The target is a secreted protein from Actinomycetes, or possibly one domain of it.

Target sequence: MRVGITGHSNLVPDCVDAVREAIRAALEAEAAGGSSLVGVTCLAPGADQLFARAVLDLGGRVEAVLPAMDYRDKLKPERRAEYDELLAKADVVSMLPNEVSGRHAYVMANERMLASVELLIAVWDGNPPDGRGGTADVVDTARASGVPVVVVWPEEARRKS

Starting minibinder sequence: MSLMQKLQKYMSSFKGKEALETLELNKKSIKDSKYFSPKQKEALLKVNAKAMDEARKQPDFTVADLQEAYKKIFKELKKQ

This is the structural model for those sequences.
């Protein structure tokens, strides 16, 4: 089963474990485990990386969609090690034809992901879309395309200001 | 270490068939883009077509090769 991810990148550190467990529980409930599980992700810090780790821990495979050529360069130096580790474990890597990161690149990447998945996990507080291609906008696109969405927001989940 | 070097180091043999699949999807994304100008689309589609031809001929064509091809075209477009 092919599963996508969208979600907030600004989770409060205290809730990361609860969010990780909620992602794992959603994957176990919705998808067959093991090698038949495929997670499609941009490997962004926050929800994407928690999801990628959960997929690997369940014996699944990760497929990475790289939105732009400067994507790694835009990560803070301290975030690059986790990104590199997860990218090295990906079975498939797709490079999109965008020079620079930005809203257009993330929209293209989300469209690529949504076209290839049967389910979207959304680490999402439920707040309405702001038109900038954030989590709520990806959820709207998924639902409009007929891709089921599983919202993951455990009671402990909080966003940084 | 460059992004290209890291991709080559960390990826298994993403070559040939998988590169062609990515390039087909990229072709559609370029055509459908509301962001790229008609001139940019034309240039990107030409590079994408050349990369597809190379991927068919060379089983060692990689994502890093594709990234380098795209970087060259963006550099040329800025010279206008």
């Amino acid at each position: 089963m092919r599963v996508g991810i969208t979600g907030h990148s600004n989770l409060v550190p205290d809730c990361v474990d609860a969010v990780r467990e909620a992602i794992r529980a959603a994957l176990e409930a919705e998808a067959a485990g093991g090698s038949s599980l495929v997670g499609v992700t941009c490997l962004a810090p926050g929800a994407d990386q928690l999801f990628a780790r959960a997929v690997l821990d369940l014996g699944g495979r990760v497929e990475a969609v790289l939105p732009a050529m400067d994507y790694r360069d835009k990560l803070k130096p301290e975030r690059r090690a986790e990104y590199d580790e997860l990218l090295a474990k990906a079975d498939v890597v797709s490079m999109l034809p965008n020079e620079v990161s930005g809203r257009h690149a993330y929209v293209m990447a989300n469209e690529r992901m949504l076209a290839s998945v049967e389910l979207l996990i959304a680490v999402w507080d439920g707040n309405p879309p702001d038109g900038r291609g954030g989590t709520a906008d990806v959820v709207d696109t998924a639902r409009a395309s007929g891709v089921p969405v599983v919202v993951v927001w455990p009671e402990e989940a909080r966003r940084k200001s | 270490m460059s992004l290209m070097q890291k991709l080559q180091k960390y990826m298994s043999s993403f070559k040939g068939k998988e590169a062609l699949e990515t390039l087909e999807l990229n072709k559609k994304s370029i055509k459908d883009s509301k962001y790229f100008s008609p001139k940019q689309k034309e240039a990107l589609l030409k590079v994408n077509a050349k990369a597809m031809d190379e991927a068919r001929k060379q089983p060692d064509f990689t994502v890093a090769d594709l990234q380098e091809a795209y970087k060259k075209i963006f550099k040329e477009l800025k010279k206008q």

All structures here, and the effect of every replacement, are computed predictions rather than measurements.

Applied to the starting binder, the first reference, Y10V and Y35I are predicted to be detrimental to binding. In the binder's first helix, Val10 reaches target Leu87 and Ala88, where tyrosine had no steady contact, while loop residue 35 leaves target His104 for Val107 and Glu111. The binder shifts, and its Asn26 loses a hydrogen bond to the target's Met95 backbone, which may outweigh the new contacts.

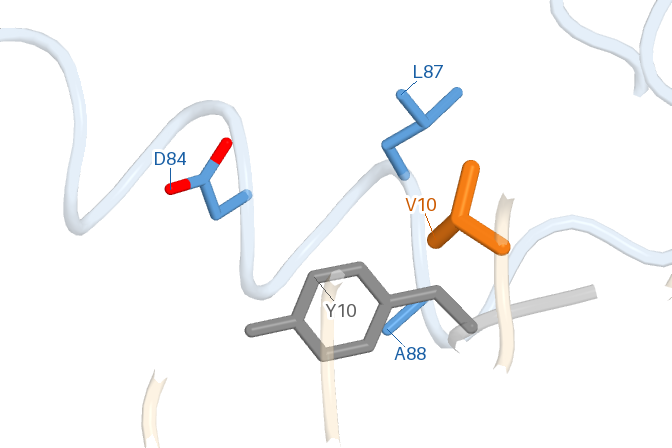
Y10V beside target Asp84, Leu87 and Ala88, with the old side chain gray, the new one orange and target residues blue. The close-ups each come from a single predicted structure, whose polar contacts are dashed; the discussion ignores those that don't recur across predictions.

The mutant combining L66Y and F74M, both in the third helix, is predicted to be a much looser binder than the reference. Binder Leu66 only grazes target Met95, whereas Phe74 lies against Pro97, Asn98 and Glu99. The mutant cannot be placed reliably, and either added bulk at 66 or loss of the ring at 74 could be responsible.

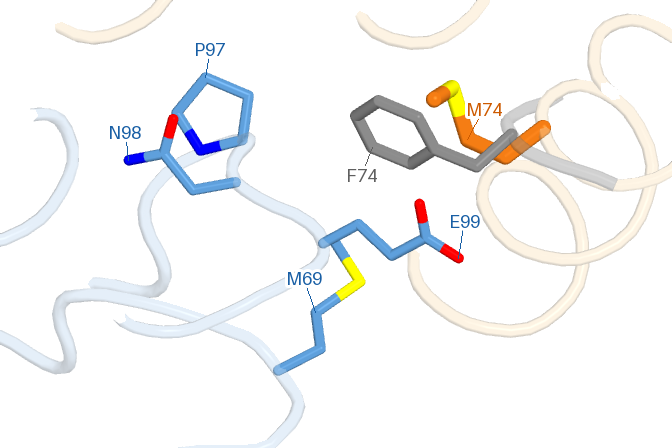
F74M, overlaid on the reference pose, near target Met69, Pro97, Asn98 and Glu99.

The Y70L form of the binder is expected to grip the target far less tightly. Tyr70, in the third helix, rests against target Met69 and Pro97, and with leucine no dependable binding mode emerges. Since this replacement stands alone, hydrophobicity appears insufficient here: the site probably needs tyrosine's reach, flat ring or hydroxyl.

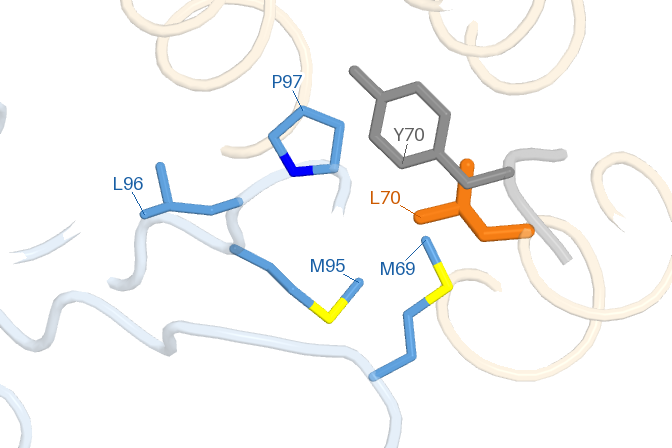
Y70L with target Met69, Met95, Leu96 and Pro97.

For the binder carrying K6Y and N26Y in its first helix, predicted association is strongly disfavored, and its placement becomes uncertain. Lys6 has no lasting contact, but Asn26 touches target Pro97 and hydrogen-bonds to both Arg112 and the Met95 backbone. A bulky ring is unlikely to reproduce these bonds, making N26Y the likelier cause.

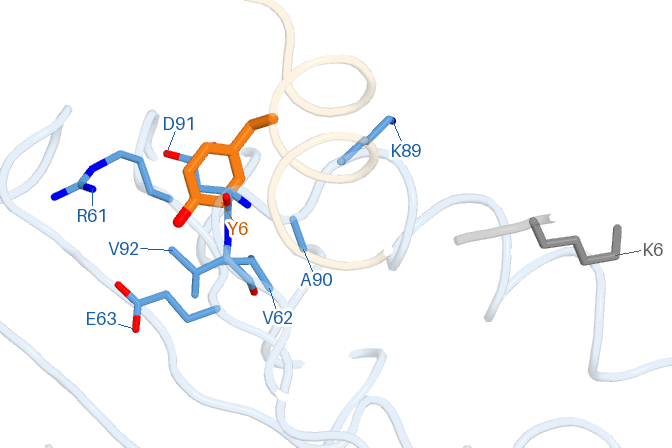
K6Y, overlaid on the reference pose, near target Arg61 to Glu63 and Lys89 to Val92.

Engineered into the reference, Y35L and L66Y greatly loosen predicted binding. The original binder residues meet target His104 and, marginally, Met95; the mutant has no convincing docked position. Both pairs containing L66Y fare badly, as do both that remove Tyr35, so neither replacement can be singled out.

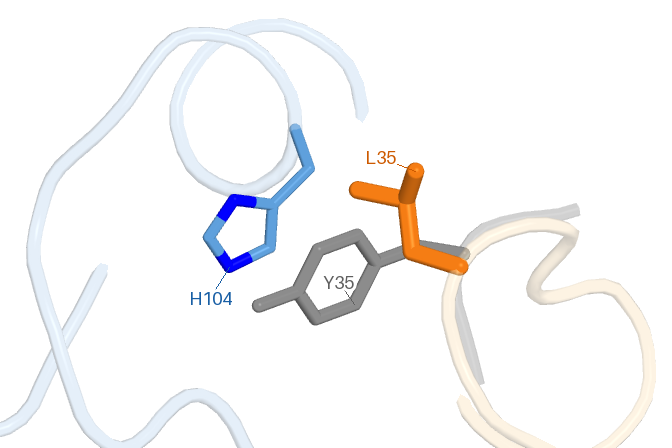
Y35L, overlaid on the reference pose, beside target His104.

With L3M and Y10Q in the first helix, computed binding is stronger, and this mutant becomes the reference. Binder residue 3 gives up a faint contact with target Arg72, Gln10 gains one with Ala88, and Phe36 now meets Pro97. A flexible, polar glutamine may suit the interface rim, although its effect is inseparable from that of Met3.

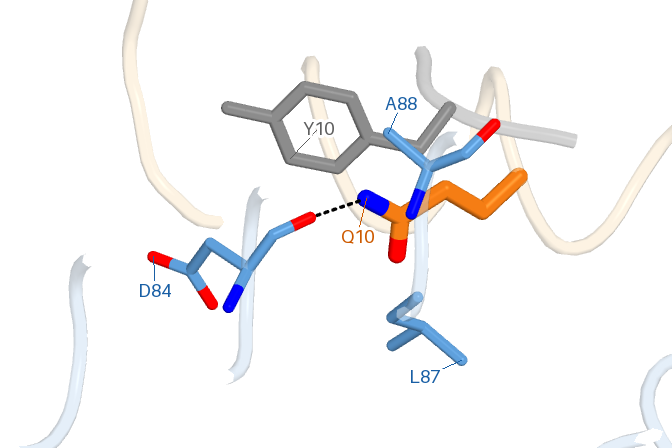
Y10Q with target Asp84, Leu87 and Ala88.

Applied to this new reference, S29G and F74L are predicted to be highly detrimental, leaving the pose unresolved. Ser29, in the binder's first helix, touches target Met108 and hydrogen-bonds to Arg112, while Phe74 contacts Glu99. Glycine removes the hydroxyl and tends to destabilize helices, and leucine lacks the aromatic face, so either could contribute.

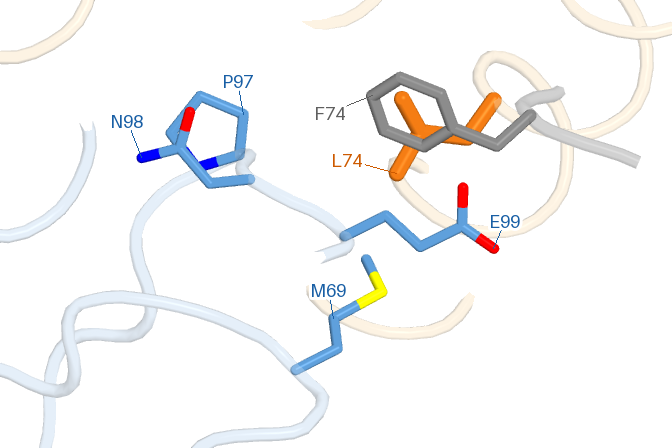
F74L with target Met69, Pro97, Asn98 and Glu99.

The mutant with N26W and I30W is modelled as a far looser binder, with no trustworthy arrangement on the target. These binder positions lie one helical turn apart, and both contact target Pro97. Two indole rings probably crowd that surface, besides removing the amide through which Asn26 bonds to target Met95 and Arg112.

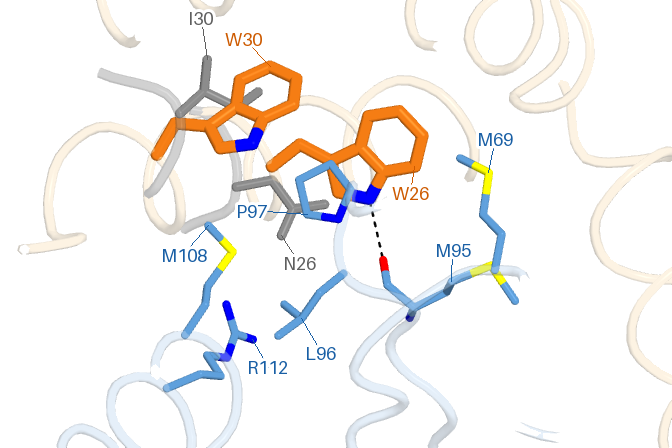
N26W and I30W with target Met95, Leu96, Pro97, Met108 and Arg112.

The I30V form is predicted to grip the target more tightly and is carried forward. One methyl group shorter, binder residue 30 exchanges target Pro97 for Met108. Binder Asn26 gains contact with target Leu96, and Ser33 forms a hydrogen bond to Glu111, although bonds from Thr22 to Ser94 and from the Leu25 backbone to Arg112 disappear. The smaller side chain seems to let the first helix settle more favorably.

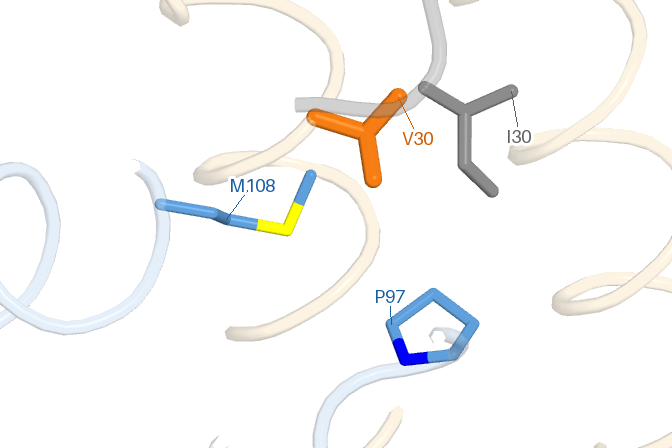
I30V with target Pro97 and Met108.

For the binder carrying K34R and L44V, computed association is heavily disfavored. Loop residue 34 loses its backbone hydrogen bond to target Glu111, and residue 44, in the second helix, now only skims Pro97. The binder moves, separating its Val30 from target Met108. Although both replacements conserve chemical character, valine may be too short, or arginine may disturb the loop.

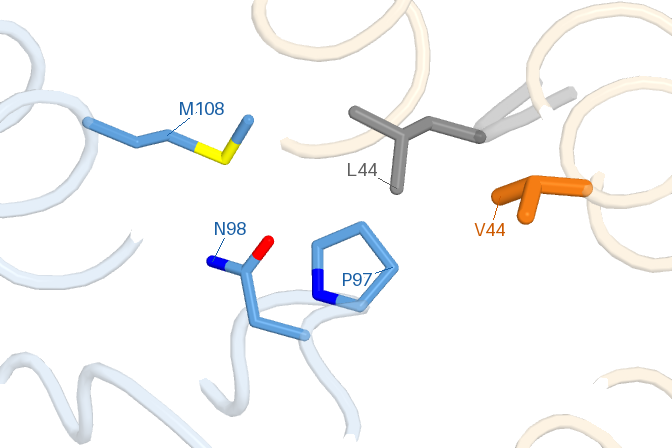
L44V with target Pro97, Asn98 and Met108.

Engineered into the reference, S29D loosens predicted binding. Where serine rests against target Arg112, aspartate forms a salt bridge with it and also touches Met108. However, the pose shifts, and the contacts that binder Asn26, Val30 and Ser33 make with target Leu96, Met108 and Glu111, respectively, are lost. An attractive charge pair apparently fails to repay the disturbance to its neighbors.

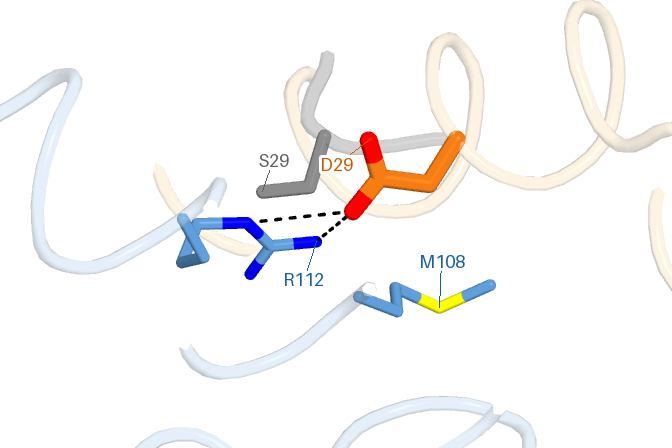
S29D with target Met108 and Arg112.

With Q8K and N26W, expected binding is much weaker, and the binder's position cannot be established. Gln8, in the first helix, has no consistent target partner, whereas Asn26 contacts target Leu96 and bonds to Met95 and Arg112. Every mutant with an aromatic residue at 26 behaves this way, suggesting a need for a compact polar group, though each also carries another replacement.

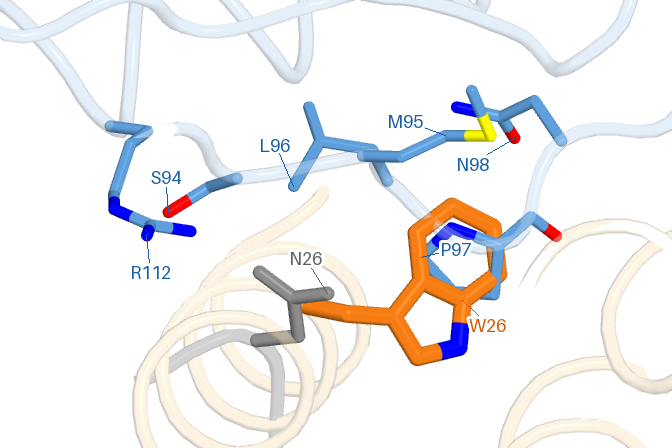
N26W, overlaid on the reference pose, near target Ser94 to Asn98 and Arg112.

Applied to the binder's first helix, K9R and A19L are predicted to be beneficial, and both enter the reference. Neither lysine nor arginine at 9 engages the target steadily. Leu19 brushes target Val93, which alanine does not, and binder Asn48 gains contact with Pro97. These small changes do not clearly explain the improvement.

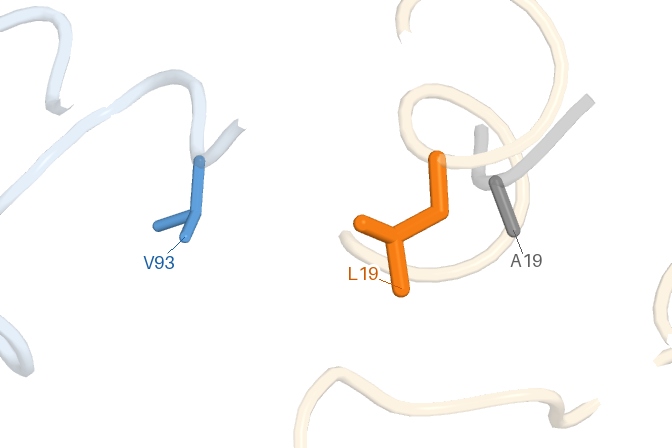
A19L beside target Val93.

The mutant with S13T and V30I is predicted to bind about as tightly as the reference, which is retained. Binder residue 13, in the first helix, has no stable contact in either form. Ile30 spans target Pro97 and Met108, but binder Asn26 loses Leu96 and Pro97, and Ser29 loses its hydrogen bond to Arg112. Gains and losses may roughly cancel.

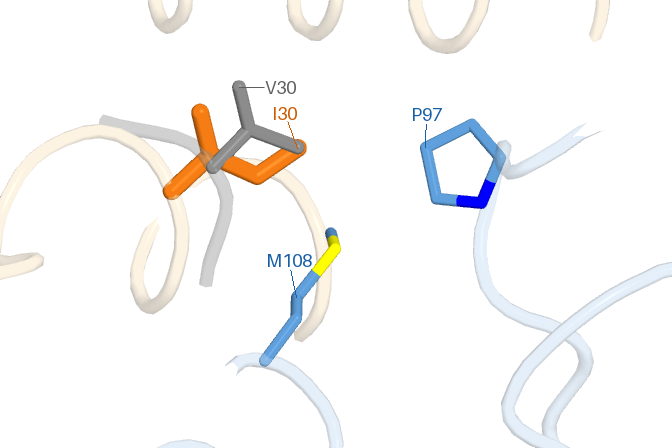
V30I, from the double mutant, with target Pro97 and Met108.

The V30I form, without S13T, is expected to grip the target less tightly and is set aside. Isoleucine makes only glancing contact with target Pro97 and Met108, binder Asn26 and Asn48 lose Pro97, and Ser29 bonds to the backbone of Arg112 instead of its side chain. This supports a preference for valine; why Thr13 should offset the loss is unclear from the contacts.

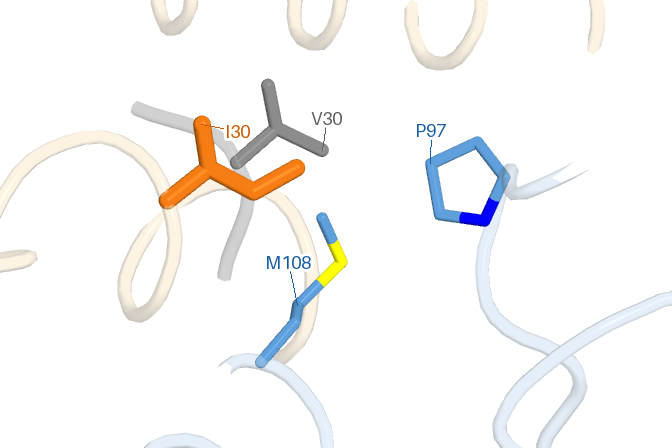
V30I alone with target Pro97 and Met108.

For the binder carrying K71I and K78E in its third helix, predicted association is strongly disfavored, and no credible pose remains. Lys71 lies along target Met69, and Lys78 forms a salt bridge with Glu99. Charge reversal at 78 would turn that attraction into repulsion, although the shorter, branched Ile71 may also contribute.

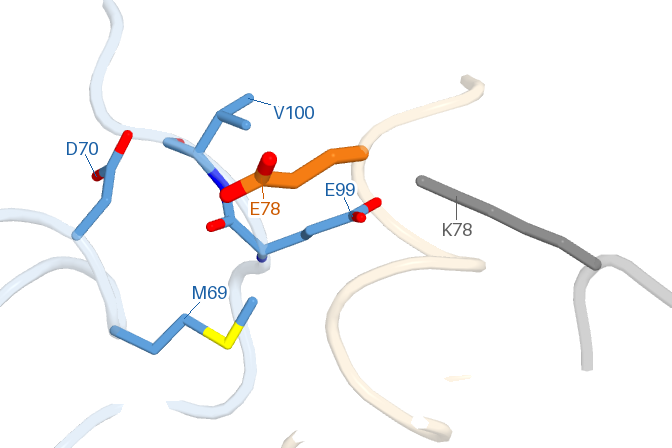
K78E, overlaid on the reference pose, near target Met69, Asp70, Glu99 and Val100.

The best design combines L3M, K9R, Y10Q, A19L and I30V. It is predicted to bind far better than the starting binder, through a confidently modelled interface.

Final sequence: MSMMQKLQRQMSSFKGKELLETLELNKKSVKDSKYFSPKQKEALLKVNAKAMDEARKQPDFTVADLQEAYKKIFKELKKQ

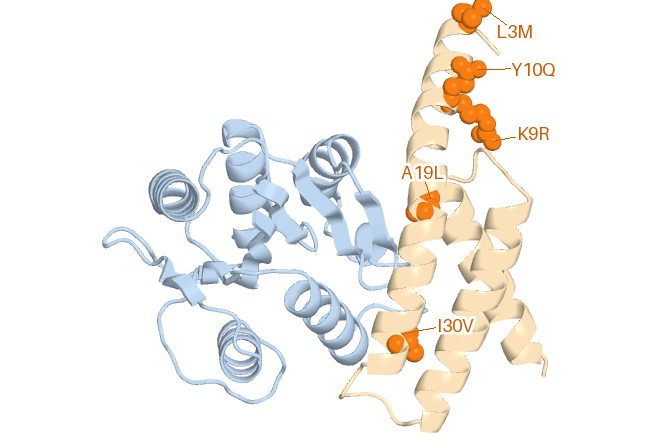
The final complex, with the target pale blue, the binder pale orange and side chains that differ from the start as orange spheres.

The predictions favor a binder that surrounds the target's Met95 to Glu99 segment and engages the nearby helix bearing Met108, Glu111 and Arg112. Tyrosine is preferred at binder position 70, where in the best design it contacts target Met69, Met95, Leu96 and Pro97 and hydrogen-bonds to the Met95 backbone. Small residues suit the first helix: asparagine at 26 to bond with target Met95 and Arg112, neutral serine at 29 beside Arg112, and valine at 30 against Met108.

On evidence from paired replacements only, the predictions also favor keeping the binder's aromatic Tyr35 and Phe74, Leu44 against target Pro97, Leu66 against Met95, Lys71 along Met69, and a positive charge at 78 opposite Glu99. They argue against large rings at 26, 30 or 66, acidic residues at 29 or 78, and added contacts that displace the binder from its existing hydrogen bonds.